# Side-chain substitutions in an antibody Fv against an ANK_REP_REGION domain-containing protein

The target was an ANK_REP_REGION domain-containing protein from Onchocercidae.

Target sequence: MDKTQDAGLYEKQFLLSAERGDLESVRKLLEIYKSTRAFNINCLDPLRRSALHIAIENGNIELIELLLDYNIN

Starting Fv, numbered sequentially along each chain: VH: QVQLVQSGAEVKKPGASVKVSCKASGYTFTSYYMVWVRQAPGQGLEWMGDLNPKNGNTFYSENFKGRVTMTRDTSTSTVYMELSSLRSEDTAVYYCAREDDKILAIEHWGQGTLVTVSS VL: DIQMTQSPSSLSASVGDRVTITCQASQDIDDVLSWYQQKPGKAPKLLIYYASRLADGVPSRFSGSGSGQDYTLTISSLQPEDFATYYCLQNGMAHKTFGQGTKLEIK

The two are predicted to dock like this:
Amino acid sequence: MDKTQDAGLYEKQFLLSAERGDLESVRKLLEIYKSTRAFNINCLDPLRRSALHIAIENGNIELIELLLDYNIN
Amino acid sequence: QVQLVQSGAEVKKPGASVKVSCKASGYTFTSYYMVWVRQAPGQGLEWMGDLNPKNGNTFYSENFKGRVTMTRDTSTSTVYMELSSLRSEDTAVYYCAREDDKILAIEHWGQGTLVTVSS
Amino acid sequence: DIQMTQSPSSLSASVGDRVTITCQASQDIDDVLSWYQQKPGKAPKLLIYYASRLADGVPSRFSGSGSGQDYTLTISSLQPEDFATYYCLQNGMAHKTFGQGTKLEIK
């Protein structure tokens, strides 16, 4: 299956990875953003939460630190 | 070709635990999430949880949190789902399945494992 | 958790008919919805992902549409091999939710 990524799919992956607390998956998407700017790193989920908002709500300190290293917000 | 081969059927008594295995082949094991889904007889599909085989990260349904543990062994490309404190309502076919996070959907499914819980 | 209400729960149709099955989410799931076909005794098979994208190897008579909270699977000309149960899945929020299923019987 040829699975061409677009900005919307990257954004949904990013937010889902943050909700799952999967730091490696989030880091990979942050590196894609840094190198290509292929999606909106400040995108919001259907509850209007950014990745940083999700990390804070979930109390995920390591994820908060990771996102702040990439100057998200 | 992608294959997910599950362990055989189990018969358990209430209060016991069951551990189902799922051996993956035909792809890079650590590149895809593994999902567990169950289906009680004559009923629909019910999501149980996700596992990232690369790092072992898990994310469980609230309905199973506290009773389910998902693990993996990267050396054998095998994922495990263990369900404890079994009840008769846990009688179901348990599927492992592979999720492609680039499409956010489940592409490949194991053959299913029937777990019967009876007194 | 997001509730997925699938309609109808069952239907009977003839070969050649156009069939529609709907799923309604209790909140916006941002098009992250997939459709599955399951035949008796078999594991589900992916038909549609991201609301409207056809999976590889799936016949073109299958299509998906919708957005936000309301999604539809359409079979444009029903074939005998389409006898199955159909499920939607939302993956737009972390907790996945399946619809309860639609059993399609061929008259």

All structures and effects on binding described here were computed, and none was measured.

## Heavy-chain contacts with target E24, K12 and K3

In round 1, the CDR-H2 mutation H:K54H gave a far poorer predicted binder than the starting design, which remained the current lead. (H: and L: mark the heavy and light chains; residues without a prefix are the target's.) H:K54 had lain against E24 and formed a salt bridge with it. Histidine is shorter and mostly neutral, but the variant could not be placed reliably on the target, so its contacts were unknown.

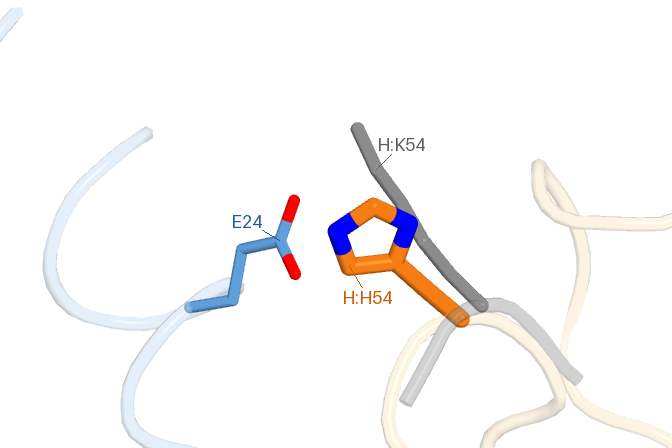
H:K54H near target E24, with the variant overlaid on the earlier pose (old side chain gray, new side chain orange, target residues blue). Dashes in these pictures mark polar contacts in a single prediction; the text goes by what most predictions agree on, which may be fewer bonds.

Round 2 tested H:L104Q in CDR-H3, and predicted binding fell sharply. The leucine had rested against K12, whereas the glutamine variant had no dependable binding pose. Lysine has a long hydrocarbon stem, which a nonpolar neighbor may suit better than an amide does.

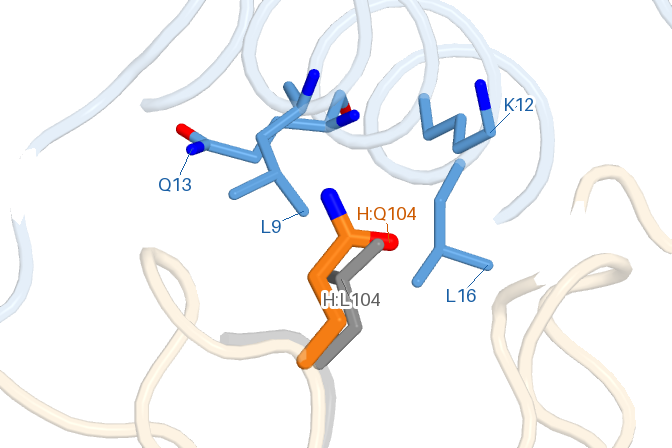
H:L104Q overlaid on the earlier pose, with target L9, K12, Q13 and L16.

H:K54Q, in round 3, also made a much poorer predicted binder. Its placement was uncertain, and glutamine cannot reproduce the salt bridge to E24. Together with the histidine result, this suggested that the starting design benefited from a long, positively charged side chain here.

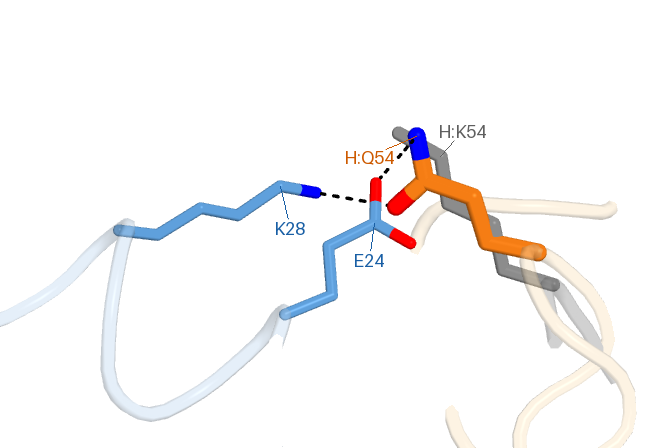
H:K54Q with target E24 and K28.

Round 4 introduced H:E107L in CDR-H3, which left predicted binding about the same and was not kept. The glutamate's salt bridge to K3 disappeared, and the leucine found no stable partner. H:D100 and H:I103 also lost hold of K3, and L:Y49 of M1, implying that these N-terminal contacts contributed little.

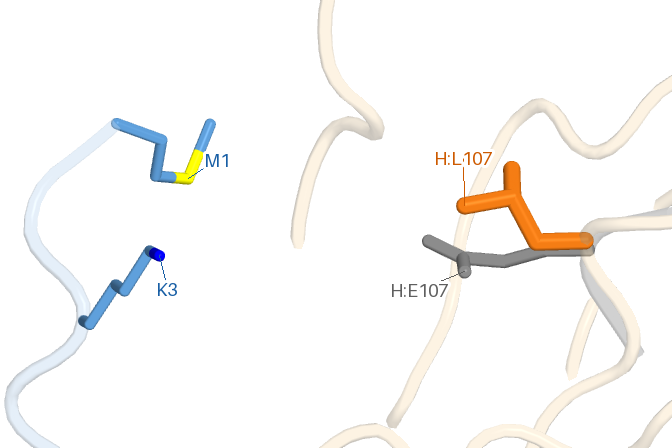
H:E107L with target M1 and K3.

## Heavy-chain contacts with target R20, D22 and K3

In round 5, H:Y33K in CDR-H1 produced a better predicted binder, which became the current lead. The tyrosine had leaned on R20 and hydrogen-bonded to D22; the lysine formed a salt bridge with D22 instead. H:N52 settled against D22 and gained a hydrogen bond to E24, while H:L104 reached Q13.

These gains apparently outweighed the loss of the salt bridges from H:D50 and H:E99 to R20 and from H:K54 to E24. The last of these was therefore not essential in every background.

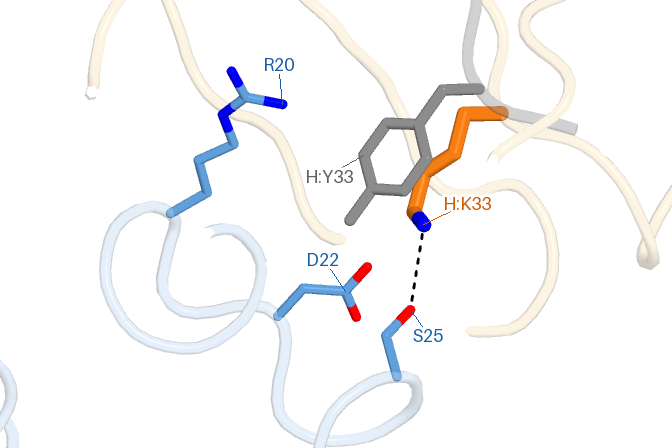
H:Y33K with target R20, D22 and S25.

Adding H:N52R in CDR-H2 in round 6 yielded a far poorer predicted binder. The asparagine had hydrogen-bonded to D22 and E24. Arginine formed salt bridges with both and a hydrogen bond to S25, and the H:K54 bridge to E24 returned. However, H:K33 now sat close to the like-charged R20, and H:N57 no longer rested on D22. Crowding of positive charge may have cost more than the new pairings supplied.

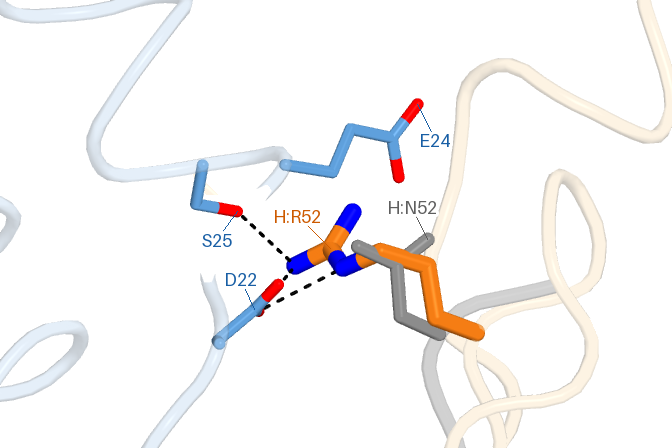
H:N52R with target D22, E24 and S25.

Round 7, H:D100N in CDR-H3, gave a comparable predicted binder, and the current lead stood. Neutralizing the aspartate removed its salt bridge to K3 and left no lasting contact. Hydrogen bonds from L:Y49 to the D2 backbone and from L:D56 to the M1 backbone went too, again suggesting that little depended on the target's first residues.

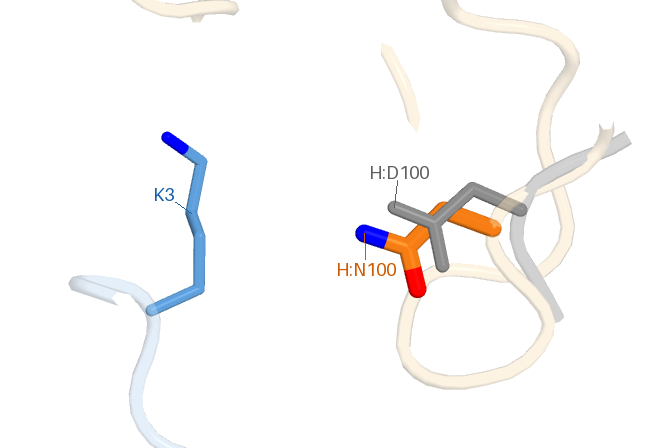
H:D100N with target K3.

With H:K33W in round 8, the Fv became a better predicted binder, and the mutation was carried forward. In place of the lysine's salt bridge, tryptophan lay across R20 and D22 and hydrogen-bonded to D22. The H:D50 and H:E99 salt bridges to R20 returned, and H:K102 gained a backbone hydrogen bond to Q5, although H:N52 let go of D22 and E24.

The indole probably suited this site because it offers a broader face than tyrosine and still donates a hydrogen bond, without putting a positive charge beside R20 as lysine did.

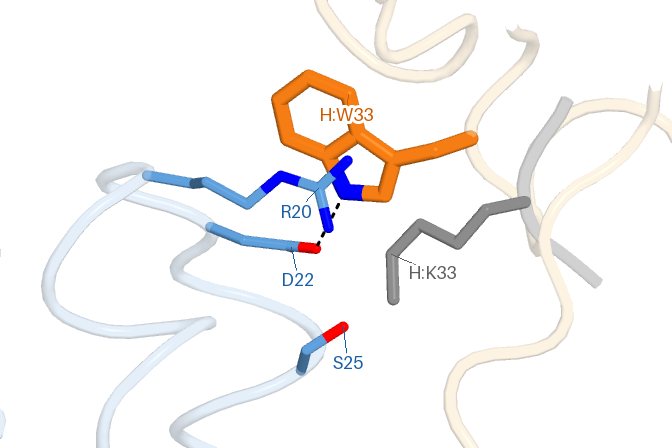
H:K33W with target R20, D22 and S25.

## CDR-H3 and CDR-L2 around target L9 and K12

Round 9 tested H:L104E, a far poorer predicted binder than the current lead. The leucine had by then been nestled against L9, K12 and Q13; with glutamate, no trustworthy pose emerged. Although K12 offered an opposite charge, the cost of stripping water from a carboxylate in this partly nonpolar site may have dominated.

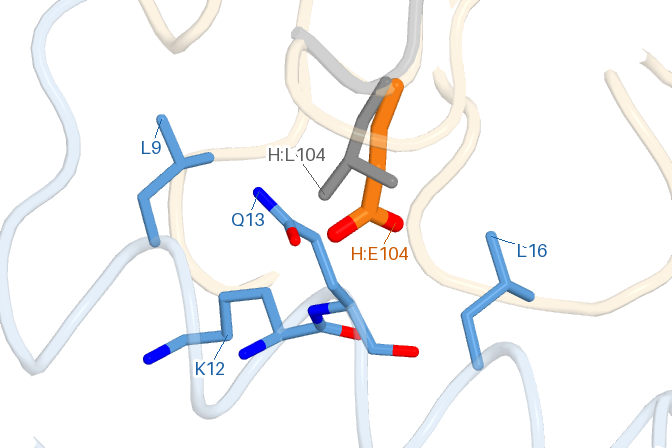
H:L104E overlaid on the earlier pose, with target L9, K12, Q13 and L16.

H:L104F, in round 10, likewise weakened predicted binding greatly. The complex was too uncertain to show whether the ring could take over the contacts with L9, K12 and Q13. Since glutamine, glutamate and phenylalanine all fared badly, the site seemed to require leucine's size and shape as well as its hydrophobicity.

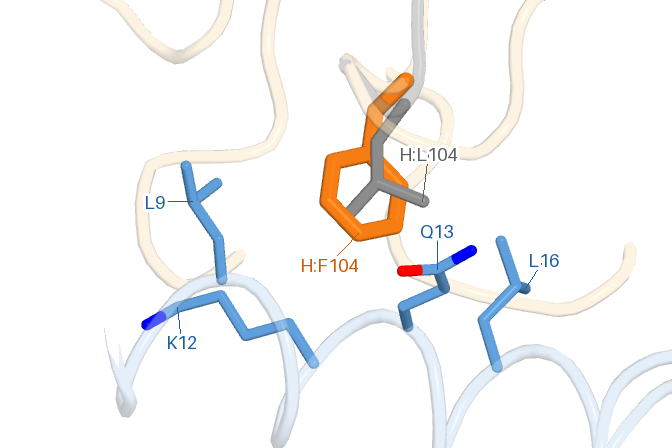
H:L104F with target L9, K12, Q13 and L16.

In round 11, L:Y50L in CDR-L2 made a poorer predicted binder. Tyrosine had pressed against L9 and hydrogen-bonded to its backbone, while leucine only grazed L9 and K12. Elsewhere, H:K102 lost its backbone hydrogen bonds to Q5 and Q13, and H:L104 slipped off Q13. New contacts of H:D101 with Q13, H:K102 with K3 and L:Y49 with M1 evidently did not compensate. Leucine probably fell short because it lacks tyrosine's reach and hydroxyl.

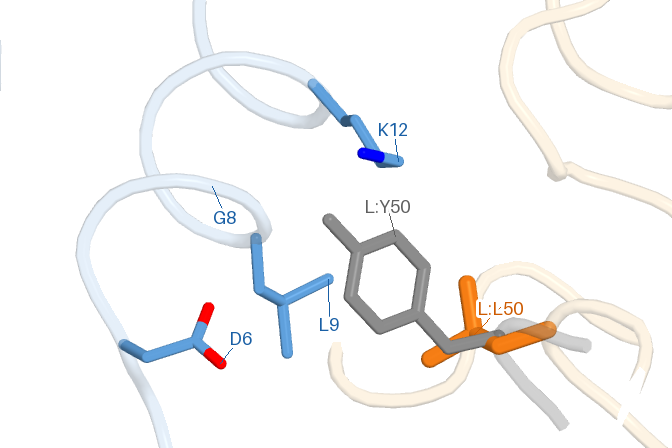
L:Y50L with target D6, G8, L9 and K12.

## Light-chain contacts with the target's L9–K12 face and P46–L47 loop

Round 12 brought L:D30E in CDR-L1, and the result was a poorer predicted binder. Glutamate preserved the aspartate's close contact and salt bridge with K12 and also reached P46, while L:D28 lost its own contact with that proline. The extra methylene may have disturbed the loop's fit, but the contacts did not clearly explain the decline.

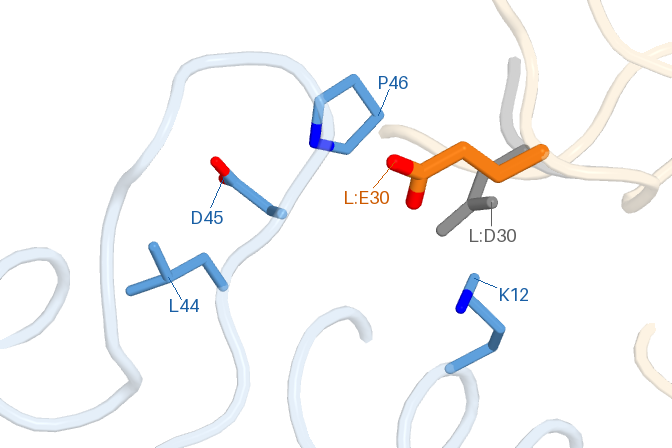
L:D30E with target K12, L44, D45 and P46.

The CDR-L3 mutation L:M93A gave a much poorer predicted binder in round 13. Methionine had lain against target L47, whereas alanine made only glancing contact with L16. The likely cause was the loss of a nonpolar side chain long enough to reach the target loop.

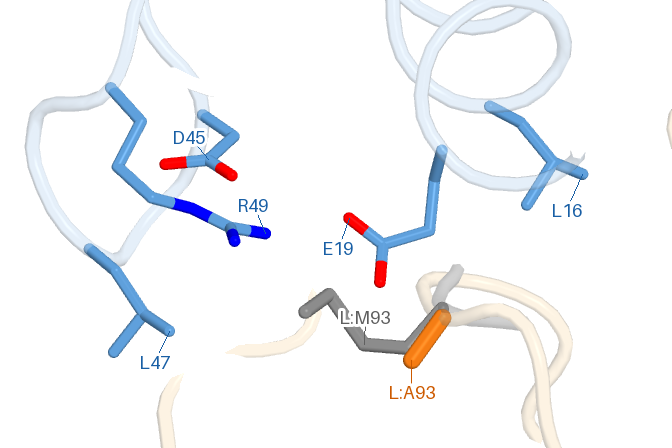
L:M93A with target L16, E19, D45, L47 and R49.

In round 14, L:Y50E lowered predicted binding steeply, leaving the round 8 design as the current lead. Tyrosine had engaged L9, but the glutamate variant could not be positioned with confidence. Like leucine, glutamate lacks the aromatic ring, and its charge may have been a further liability near the nonpolar L9 and acidic D6.

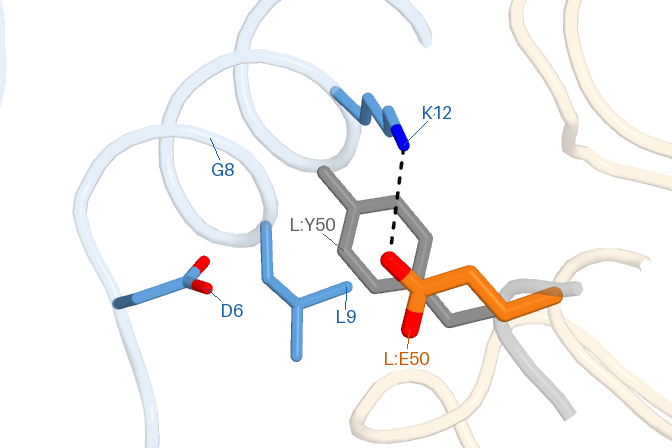
L:Y50E with target D6, G8, L9 and K12.

## Contacts with target Q13 and P46

Round 15 introduced H:D101L in CDR-H3, giving a better predicted binder that took over as the current lead. The aspartate had only brushed Q13 and S25, while leucine fitted against Q13, and L:Y50 gained contact with K12. A nonpolar side chain plausibly covered this helical surface better than a carboxylate with no salt-bridge partner. The improvement came even though H:D100, H:I103 and H:E107 all released K3.

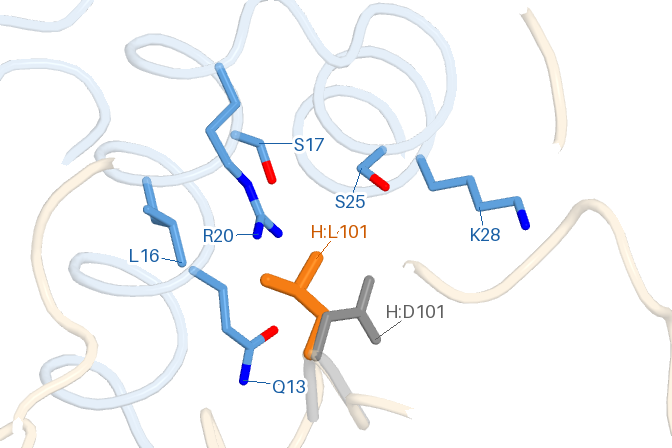
H:D101L with target Q13, L16, S17, R20, S25 and K28.

L:D28T in CDR-L1, tested in round 16, was a roughly equivalent predicted binder and was not retained. The aspartate had rested on P46, which threonine scarcely reached. L:A94 gained contact with E19, and L:D30 lost its salt bridge to K12. These shifts either mattered little or offset one another.

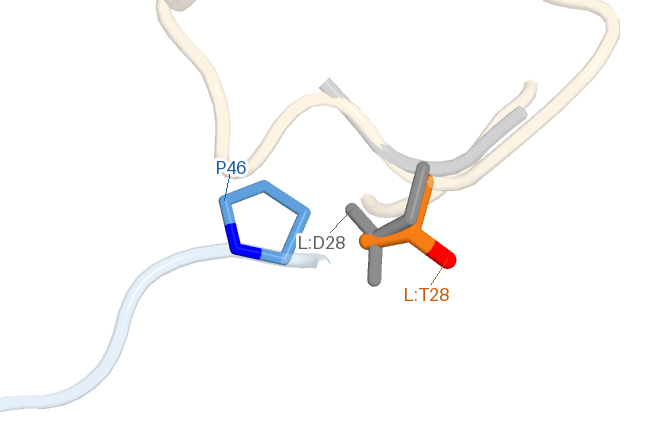
L:D28T with target P46.

## The interface as a whole

The best design was that of round 15, H:Y33W/H:D101L, with the tryptophan reached by way of lysine. It was a far better predicted binder than the starting Fv, and its interface was modelled with confidence.

Final Fv: VH: QVQLVQSGAEVKKPGASVKVSCKASGYTFTSYWMVWVRQAPGQGLEWMGDLNPKNGNTFYSENFKGRVTMTRDTSTSTVYMELSSLRSEDTAVYYCAREDLKILAIEHWGQGTLVTVSS VL: DIQMTQSPSSLSASVGDRVTITCQASQDIDDVLSWYQQKPGKAPKLLIYYASRLADGVPSRFSGSGSGQDYTLTISSLQPEDFATYYCLQNGMAHKTFGQGTKLEIK

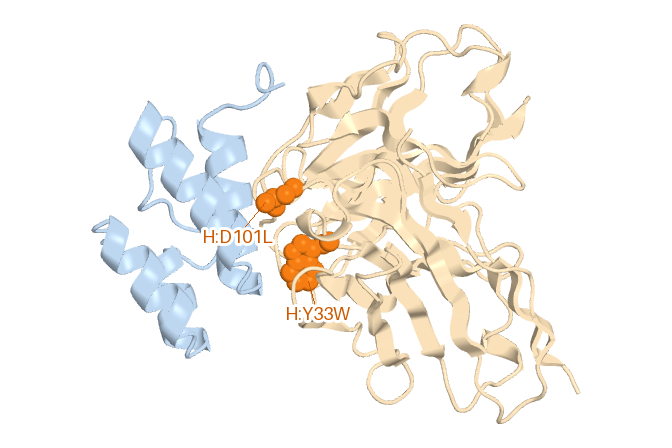
The final complex, with the target pale blue, the binder pale orange and the side chains of H:Y33W/H:D101L as orange spheres.

Around target R20 and D22, the predictions favored a large aromatic hydrogen-bond donor at H:33, with tryptophan ahead of lysine and lysine ahead of tyrosine. In the best design, H:F59 also lay against R20, and the acidic H:D50 and H:E99 paired with it. Along the helix bearing L9, K12 and Q13, they favored leucine at H:101 and H:104, tyrosine at L:50, and aspartate over glutamate at L:30. Lysine at H:54 and methionine at L:93 were strongly preferred when tested, although neither was among the final model's main contacts.

Contacts with K3 appeared dispensable, and extra salt bridges did not by themselves signal better predicted binding. The predictions favored avoiding arginine at H:52 (at least alongside H:K33), polar or aromatic replacements at H:104, loss of the phenol ring at L:50, and truncation at L:93.